Student: Which surface of the target, a DUF1257 domain-containing protein from Synechocystis, does this 88-residue minibinder cover?

The target sequence: MSHFSTLRTKITNAEVLTSSLNDLGITTKTEADVRGYNGQRIRADIVAVLDGDYDLGWSRNGDGSFDLIADLWGVAKKHNQTELINSINQKYAVNQTLAEVKQRGLQNANVKLVVH

The starting binder: QENRENLVILVFEVEEEDLPLAEEFLERLAREFPDVAFIVRLKGEPGRGIAFFRDNGEVVRSEYARLPSGRVISSNPRGKELFERVLQ

Computed backbone of the complex, before any changes:
């Protein structure tokens, strides 16, 4: 039995997810293996390649959303995994919002980001 | 409530004719993105606004104004905090 966890997310846009990871300085791969405990690997659609021996992965479900797939205990060895995942989700939300603003006819709005 | 170091606030400054559309849009986005607070205000009126954010699993709409004295009034205490961060 693997140590991989699968967590549902509200992420639906692969390009926005990839660009959000890149904005955070995280190397990405597509259709690649996620590294886990004891050399275990599981295939994912998008992989965030992290320092250390463990990665984060995302795979699209039949409903169009992505699941997060990772050995989170392994990721936690070198990262604050909760903070990392939260940062990824926040960056995605900002970037997806900006993309939707253009689609919804609010392209003339001034949009400002305030981070604490 | 939990203290978050990376709380994100997006502020939309819109023309008056776009305000109803922006309110509808930001309310929906607040349901989708619970870690983001959304504020809309009219261009040229930075001391008044409407915030949409998730609180206890529900999307809250909170109106704010900065009085001439500099004091911020709000229909919601958490919304007041958001507006104060945006105004300084």
């Amino acid at each position: 039995m693997s140590h991989f966890s699968t967590l549902r997310t509200k992420i639906t846009n692969a390009e926005v997810l990839t660009s959000s990871l890149n904005d955070l300085g995280i190397t990405t791969k597509t259709e690649a293996d996620v590294r886990g405990y004891n050399g275990q690997r599981i295939r994912a659609d998008i992989v965030a390649v992290l320092d250390g021996d463990y990665d984060l992965g995302w795979s699209r479900n039949g409903d169009g959303s992505f699941d997060l797939i990772a050995d989170l205990w392994g990721v936690a060895k070198k990262h604050n995994q909760t903070e990392l995942i939260n940062s990824i989700n926040q960056k995605y939300a900002v970037n997806q919002t900006l993309a939707e603003v253009k689609q919804r006819g609010l392209q003339n709005a001034n949009v400002k980001l305030v981070v604490h | 409530q939990e203290n978050r170091e990376n709380l994100v606030i997006l502020v939309f400054e819109v023309e008056e004719e776009d305000l109803p559309l922006a309110e509808e849009f930001l309310e929906r986005l607040a349901r989708e993105f619970p870690d983001v607070a959304f504020i809309v205000r009219l261009k040229g009126e930075p001391g008044r606004g409407i915030a949409f954010f998730r609180d206890n699993g529900e999307v809250v709409r909170s109106e704010y104004a900065r009085l001439p004295s500099g004091r911020v009034i709000s229909s919601n205490p958490r919304g007041k905090e958001l507006f104060e961060r945006v105004l300084q």

Tutor: It covers the target's C-terminal helix and strand, and the loop between them. The binder's first strand pairs with the target's strand through backbone hydrogen bonds, while its first helix lies against the target's helix and loop. None of these binders has been made or tested, so structures and binding effects alike are predictions.

Student: The first step combines E13M, F33G and R41F. Binder E13 forms a salt bridge with target K112, F33 rests against target Y92, A93 and Q96, and R41 sits near the like-charged K112. What happens?

Tutor: Predicted affinity is lower, and the binder has no reliable placement. Losing the salt bridge or the aromatic ring could be responsible, but the effects can't be separated.

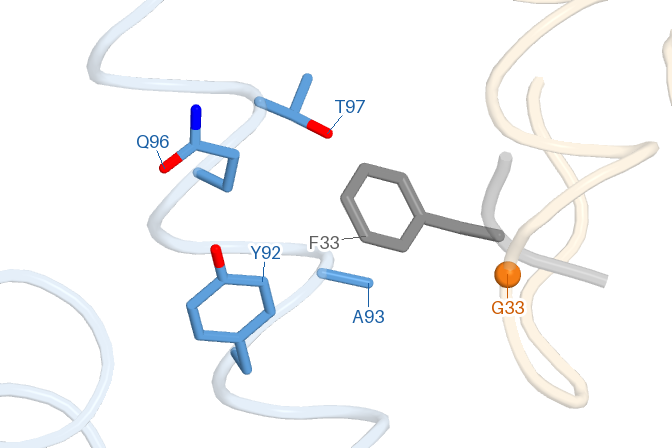
F33G beside target Y92, A93 and Q96, with the old side chain gray, the new residue orange and target residues blue. Dashes in these pictures mark polar contacts in a single prediction; a bond that most other predictions lack is treated as absent in the text.

Student: What about L10F, E13Q and R31Q? L10 nestles against target V94, T97 and L113, E13 pairs with K112, and R31 grazes target K10.

Tutor: The modelled interface deteriorates. F10 also reaches target V111, but Q13 loses the salt bridge and Q31 makes no lasting contact. Added bulk and lost charge are both suspects.

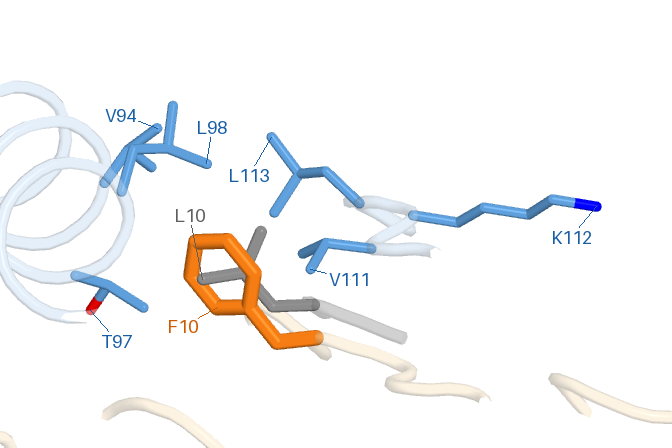
L10F among target V94, T97, V111 and L113.

Student: Next come E5D, F38L and R85Y. E5 brushes target H116, F38 brushes T97, and R85 lies against H116.

Tutor: Together they are expected to hurt. The binding arrangement becomes uncertain, so contacts offer no explanation.

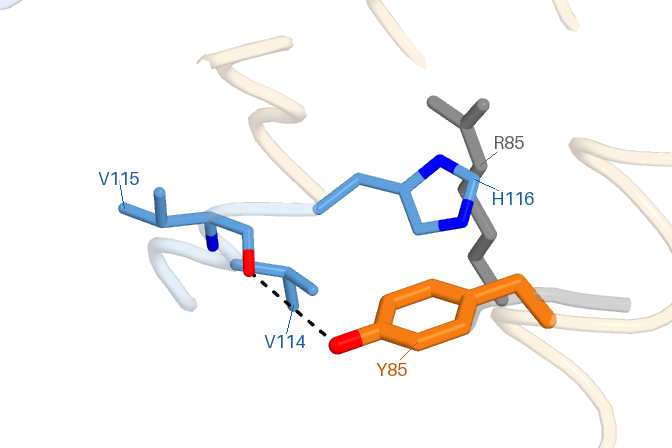
R85Y near target V114, V115 and H116.

Student: And L10Y alone, replacing the leucine against V94, T97 and L113?

Tutor: Computed binding goes down. Y10 touches target L98 in place of T97, and binder F33 loses Y92 and Q96. The rigid ring may fit poorly between the target's helix and strand, disturbing contacts farther away.

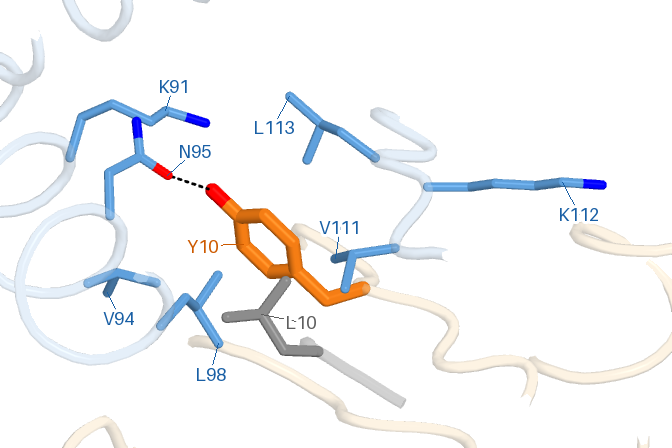
L10Y among target V94, L98 and L113.

Student: How about F12Y, F25R and R28Q? F12 contacts target T97, V101 and V111; F25 covers E100, V101, R104 and L106; R28 is near R104.

Tutor: Predicted affinity is far lower, with no dependable model of the complex. Putting polar groups on a largely hydrophobic patch is a plausible cause, though no single mutation can be blamed.

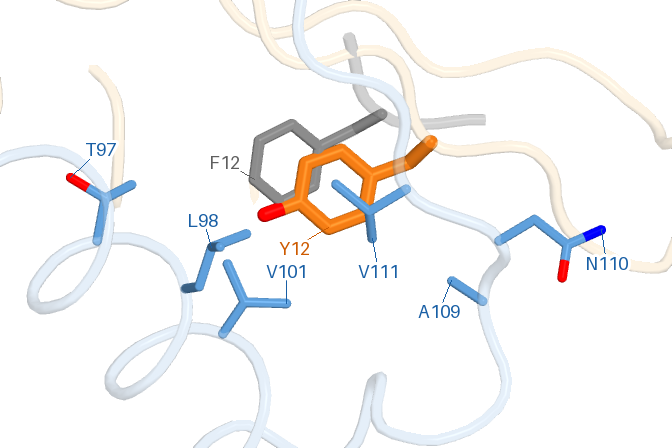
F12Y near target T97, V101 and V111.

Student: V11 makes a backbone hydrogen bond with target K112. What does V11T do?

Tutor: It is predicted to diminish binding, although that bond survives. Threonine has valine's shape with a hydroxyl replacing a methyl, so the position may prefer a nonpolar group. The contacts don't settle it.

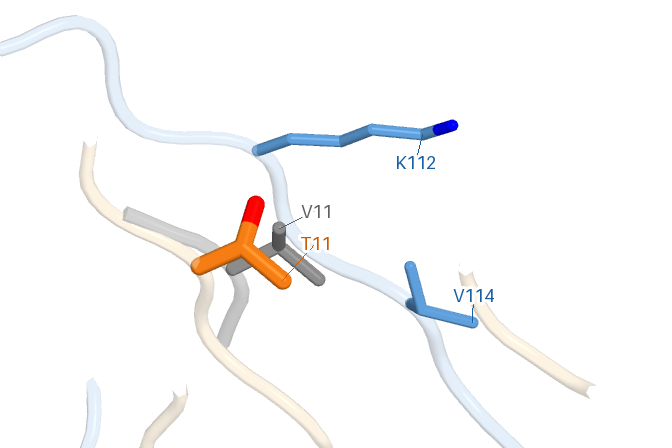
V11T beside target K112 and V114.

Student: E13K reverses the charge that pairs with K112, on a residue whose backbone bonds to target N110. How does it fare?

Tutor: The modelled interface deteriorates. The backbone bond stays, but the salt bridge goes, as does binder A22's contact with L106. Placing lysine beside lysine probably trades attraction for repulsion.

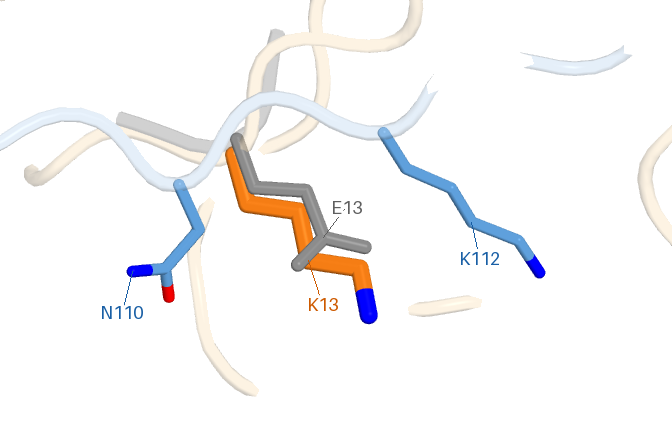
E13K beside target N110 and K112.

Student: What of E5G, E13L and K43E? E5 skims H116, E13 has its salt bridge, and K43 donates a hydrogen bond to the backbone of target N108.

Tutor: Computed binding goes down sharply, and the binder's position is unresolved. Leucine cannot form the salt bridge and glutamate cannot donate that hydrogen bond, so the losses may add up.

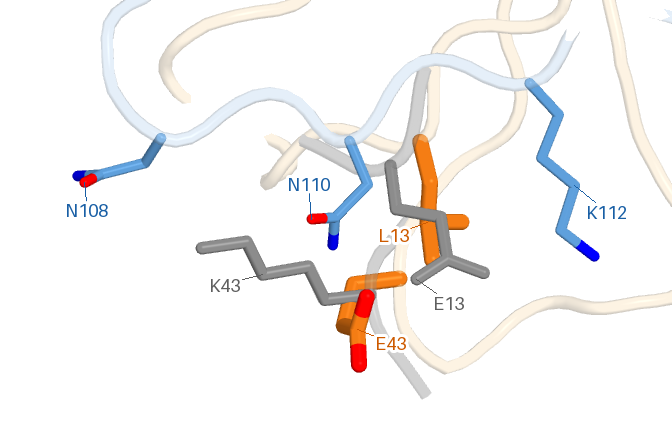
E13L and K43E near target N108, N110 and K112.

Student: Now I9V, E13R and D35S. I9 bonds to target V114 through its backbone, E13 pairs with K112, and D35 hardly reaches target Q90.

Tutor: Predicted affinity is about the same, so the start remains the running best. The strand pairing holds and the salt bridge is lost, while S35 settles against Q90 and gains a backbone hydrogen bond there. That gain may offset the loss.

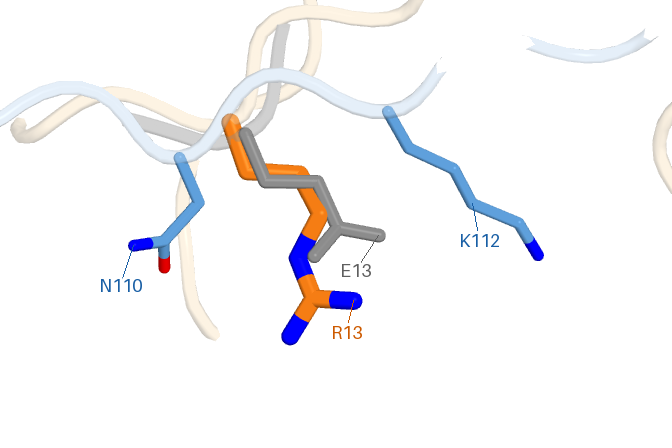
E13R beside target N110 and K112.

Student: L7 shares a backbone hydrogen bond with target H116. Does L7N matter?

Tutor: Computed binding is essentially unchanged, and the mutation isn't kept. N7 makes the same bond, which needs no particular side chain.

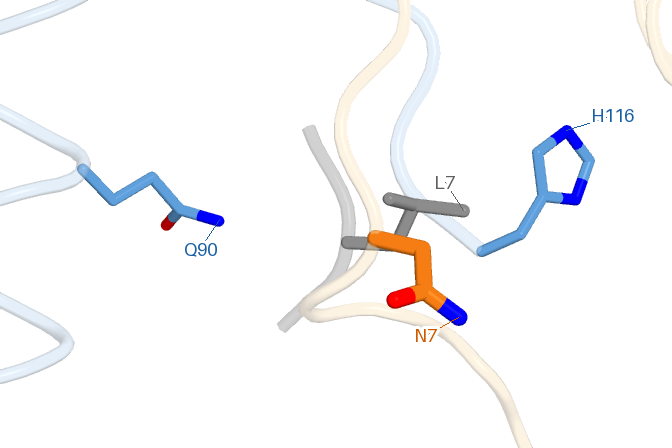
L7N near target Q90 and H116.

Student: And D35L, replacing the aspartate that only grazes Q90?

Tutor: The modelled interface improves, and this becomes the running best. L35 lies against target N86 and Q90, with a backbone hydrogen bond to Q90. An uncharged side chain probably covers this part of the helix more easily than aspartate, which prefers to stay in water. The serine seen earlier fits that reading.

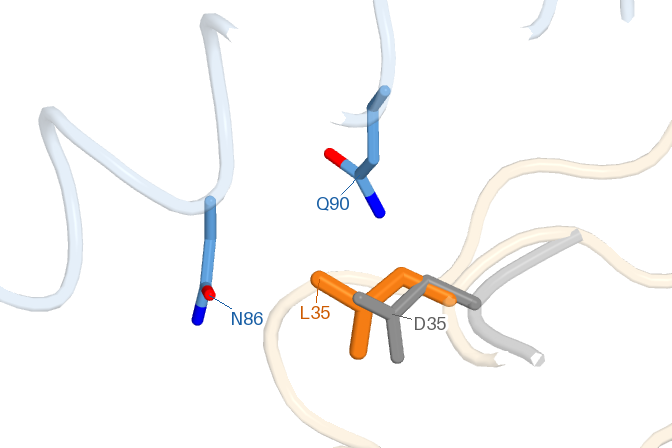
D35L beside target N86 and Q90.

Student: In that design, F25 spans target T97, E100, R104 and L106. What does F25A do?

Tutor: It is expected to hurt. A25 reaches only R104, binder A22 loses L106, and L35 loses N86 and its hydrogen bond to Q90. The ring seems to provide broad coverage that a methyl cannot.

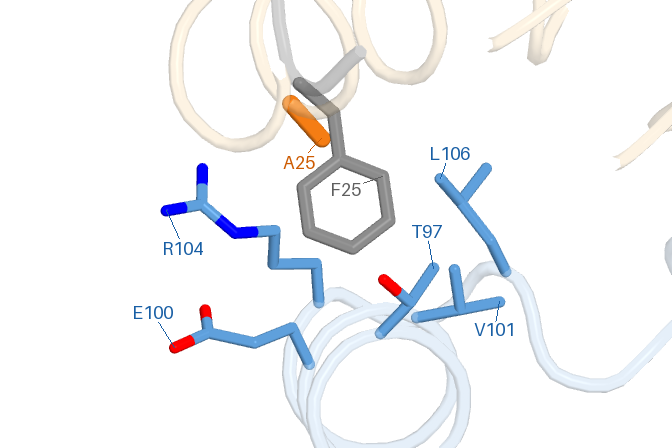
F25A facing target T97, E100, R104 and L106.

Student: What about L7N with L35 in place, where L7 now leans on H116?

Tutor: Here it is predicted to boost binding, and it joins the running best. N7 makes a backbone hydrogen bond with H116 and can also hydrogen-bond to Q90. A small polar residue may suit this loop, but the earlier neutral result suggests that the benefit depends on context.

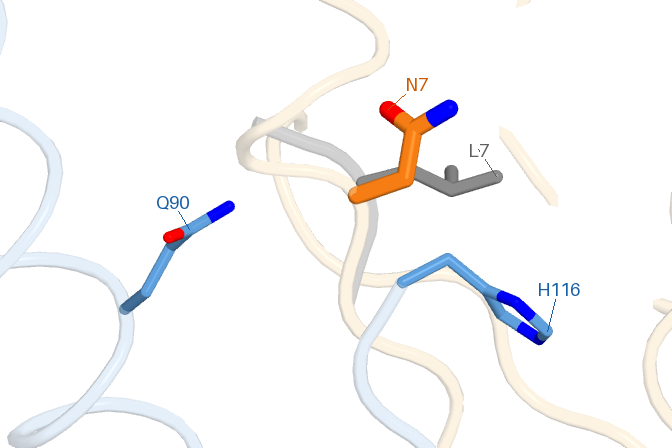
L7N near target Q90 and H116.

Student: Next are E2P, L29K and R85M. E2 has no regular contact with the target, L29 touches T97, and R85 rests on H116.

Tutor: Predicted affinity is higher, and all three carry forward. P2 still makes no regular contact, K29 forms a salt bridge with target E100, and M85 lies against H116 with a backbone hydrogen bond to it. The new charge pair and the bond at the target's terminus could each contribute, but neither is isolated.

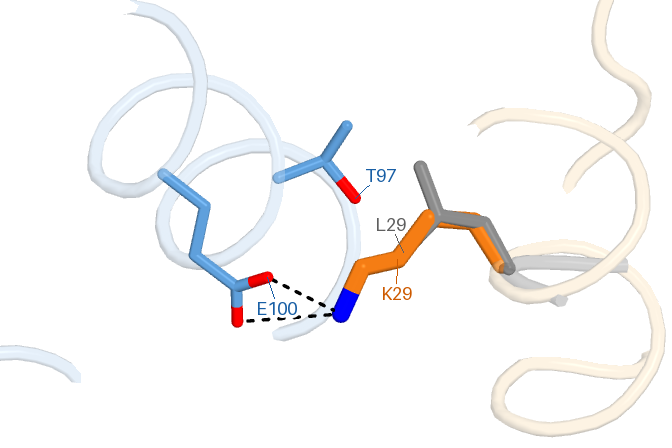
L29K near target T97 and E100.

Student: L10 still sits against V94, T97 and L113. What happens with L10W?

Tutor: The modelled interface deteriorates greatly. W10 additionally reaches L98 and V111, yet binder V8 loses Q90, F12 loses T97 and L21 loses G105. The large ring probably wedges its neighbours out of position, so touching more residues need not mean fitting better.

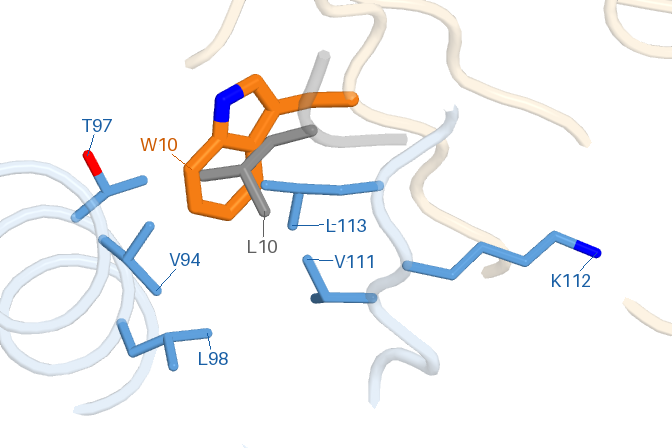
L10W among target V94, T97, L98, V111 and L113.

Student: R41 remains near the positive K112. How does R41H turn out?

Tutor: Computed binding hardly moves, and the running best keeps R41. H41 has no lasting target contact, which suggests that the neighbouring like charges cost little.

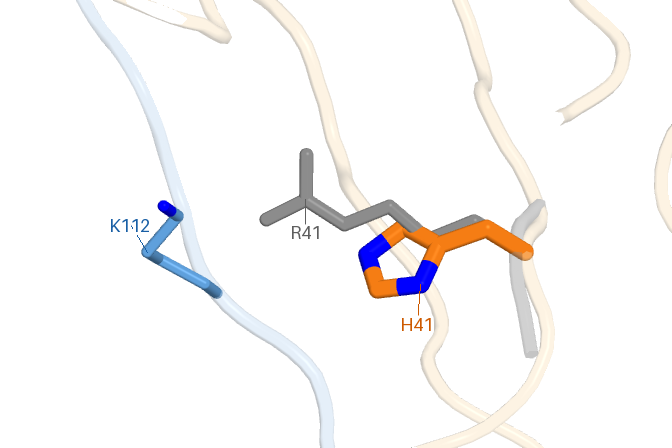
R41H near target K112.

Student: And I9A, F25D and R28Y? I9 pairs with V114, F25 covers T97, E100, R104 and L106, and R28 is close to the like-charged R104.

Tutor: The combination is predicted to diminish binding. A9 keeps the backbone bond, and Y28 makes no stable contact. D25 forms a salt bridge with R104 and still touches L106, but loses T97 and E100. A charge pair may not repay the loss of the ring, though the other mutations could share the cost.

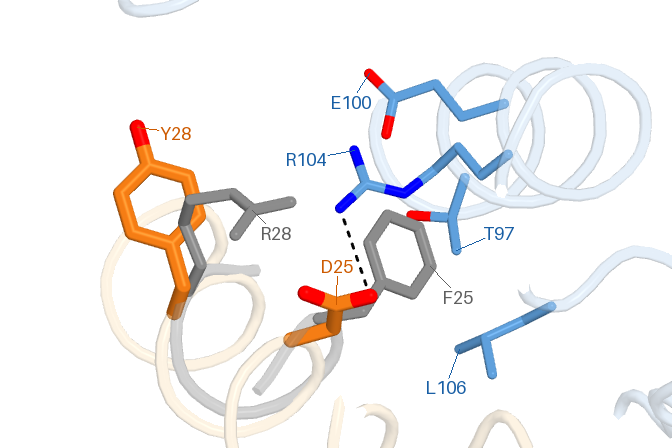
F25D and R28Y near target T97, E100, R104 and L106.

Student: N7 hydrogen-bonds to Q90 and to the backbone of H116. What about N7R?

Tutor: Predicted affinity stays about level, and N7 is retained. R7 keeps the H116 bond without the one to Q90, so the Q90 bond seems dispensable.

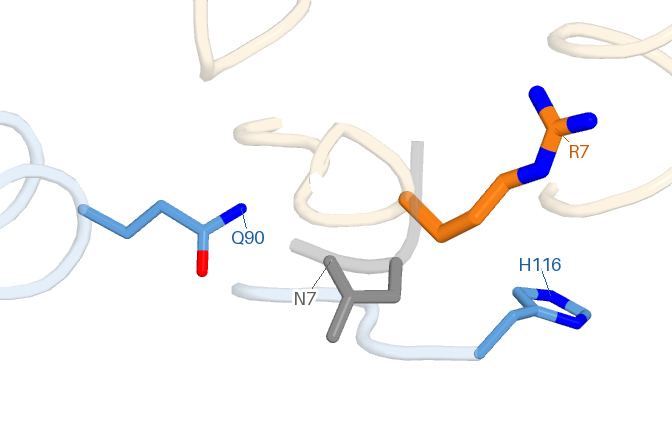
N7R near target Q90 and H116.

Student: What does L10H do in leucine's place against V94, T97 and L113?

Tutor: It is expected to hurt. H10 adds L98 and V111, while binder L21 loses G105. A polar ring is probably ill suited to this mostly hydrophobic site, and like the other rings it lacks leucine's branched shape.

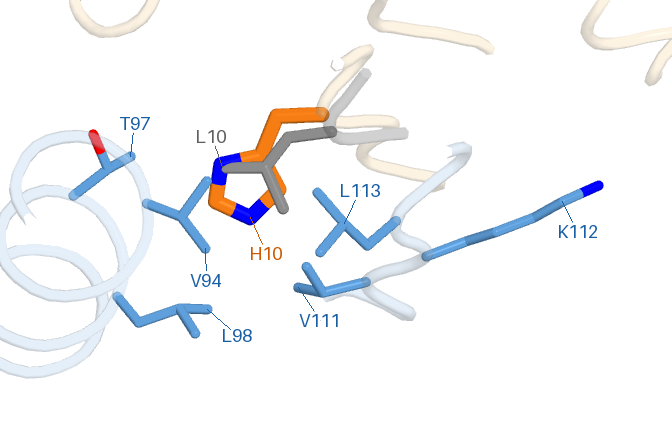
L10H among target V94, T97, L98, V111 and L113.

Student: Which design is best overall?

Tutor: The one carrying E2P, L7N, L29K, D35L and R85M. Its predicted binding is far better than the start's, and its interface is modelled with confidence.

Its sequence: QPNRENNVILVFEVEEEDLPLAEEFLERKAREFPLVAFIVRLKGEPGRGIAFFRDNGEVVRSEYARLPSGRVISSNPRGKELFEMVLQ

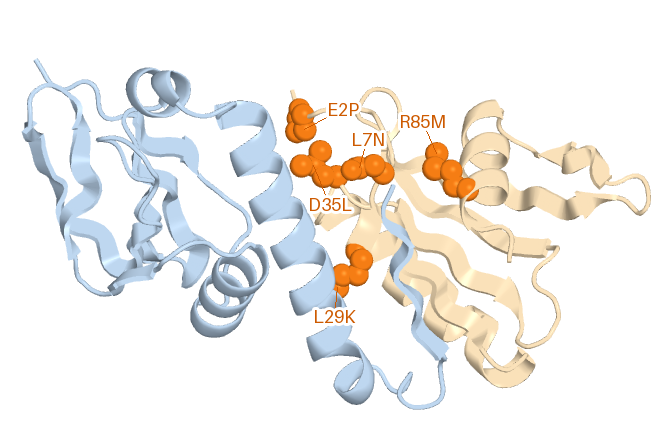
The final complex, with the target pale blue, the binder pale orange and side chains that differ from the start as orange spheres.

Student: So what does this target want from a binder?

Tutor: The predictions favor a strand whose backbone, at binder positions 7, 9, 11 and 13, pairs with target H116, V114, K112 and N110. Beside it they favor hydrophobic packing: leucine at 10 against V94, T97 and L113, and phenylalanine at 25 across T97, E100, R104 and L106. Valine is preferred over threonine at 11. F12 and F33 also cover the target's helix, though neither is changed alone.

Around that core, they favor glutamate at 13 for K112, leucine at 35 against N86 and Q90, and, depending on context, asparagine at 7. Lysine at 29 for E100 and methionine at 85 on H116 are supported only as a group with P2. The changes to avoid are rings at 10, stripping the ring from 25, and lysine at 13, while removing the like charge at 41 brings no predicted gain.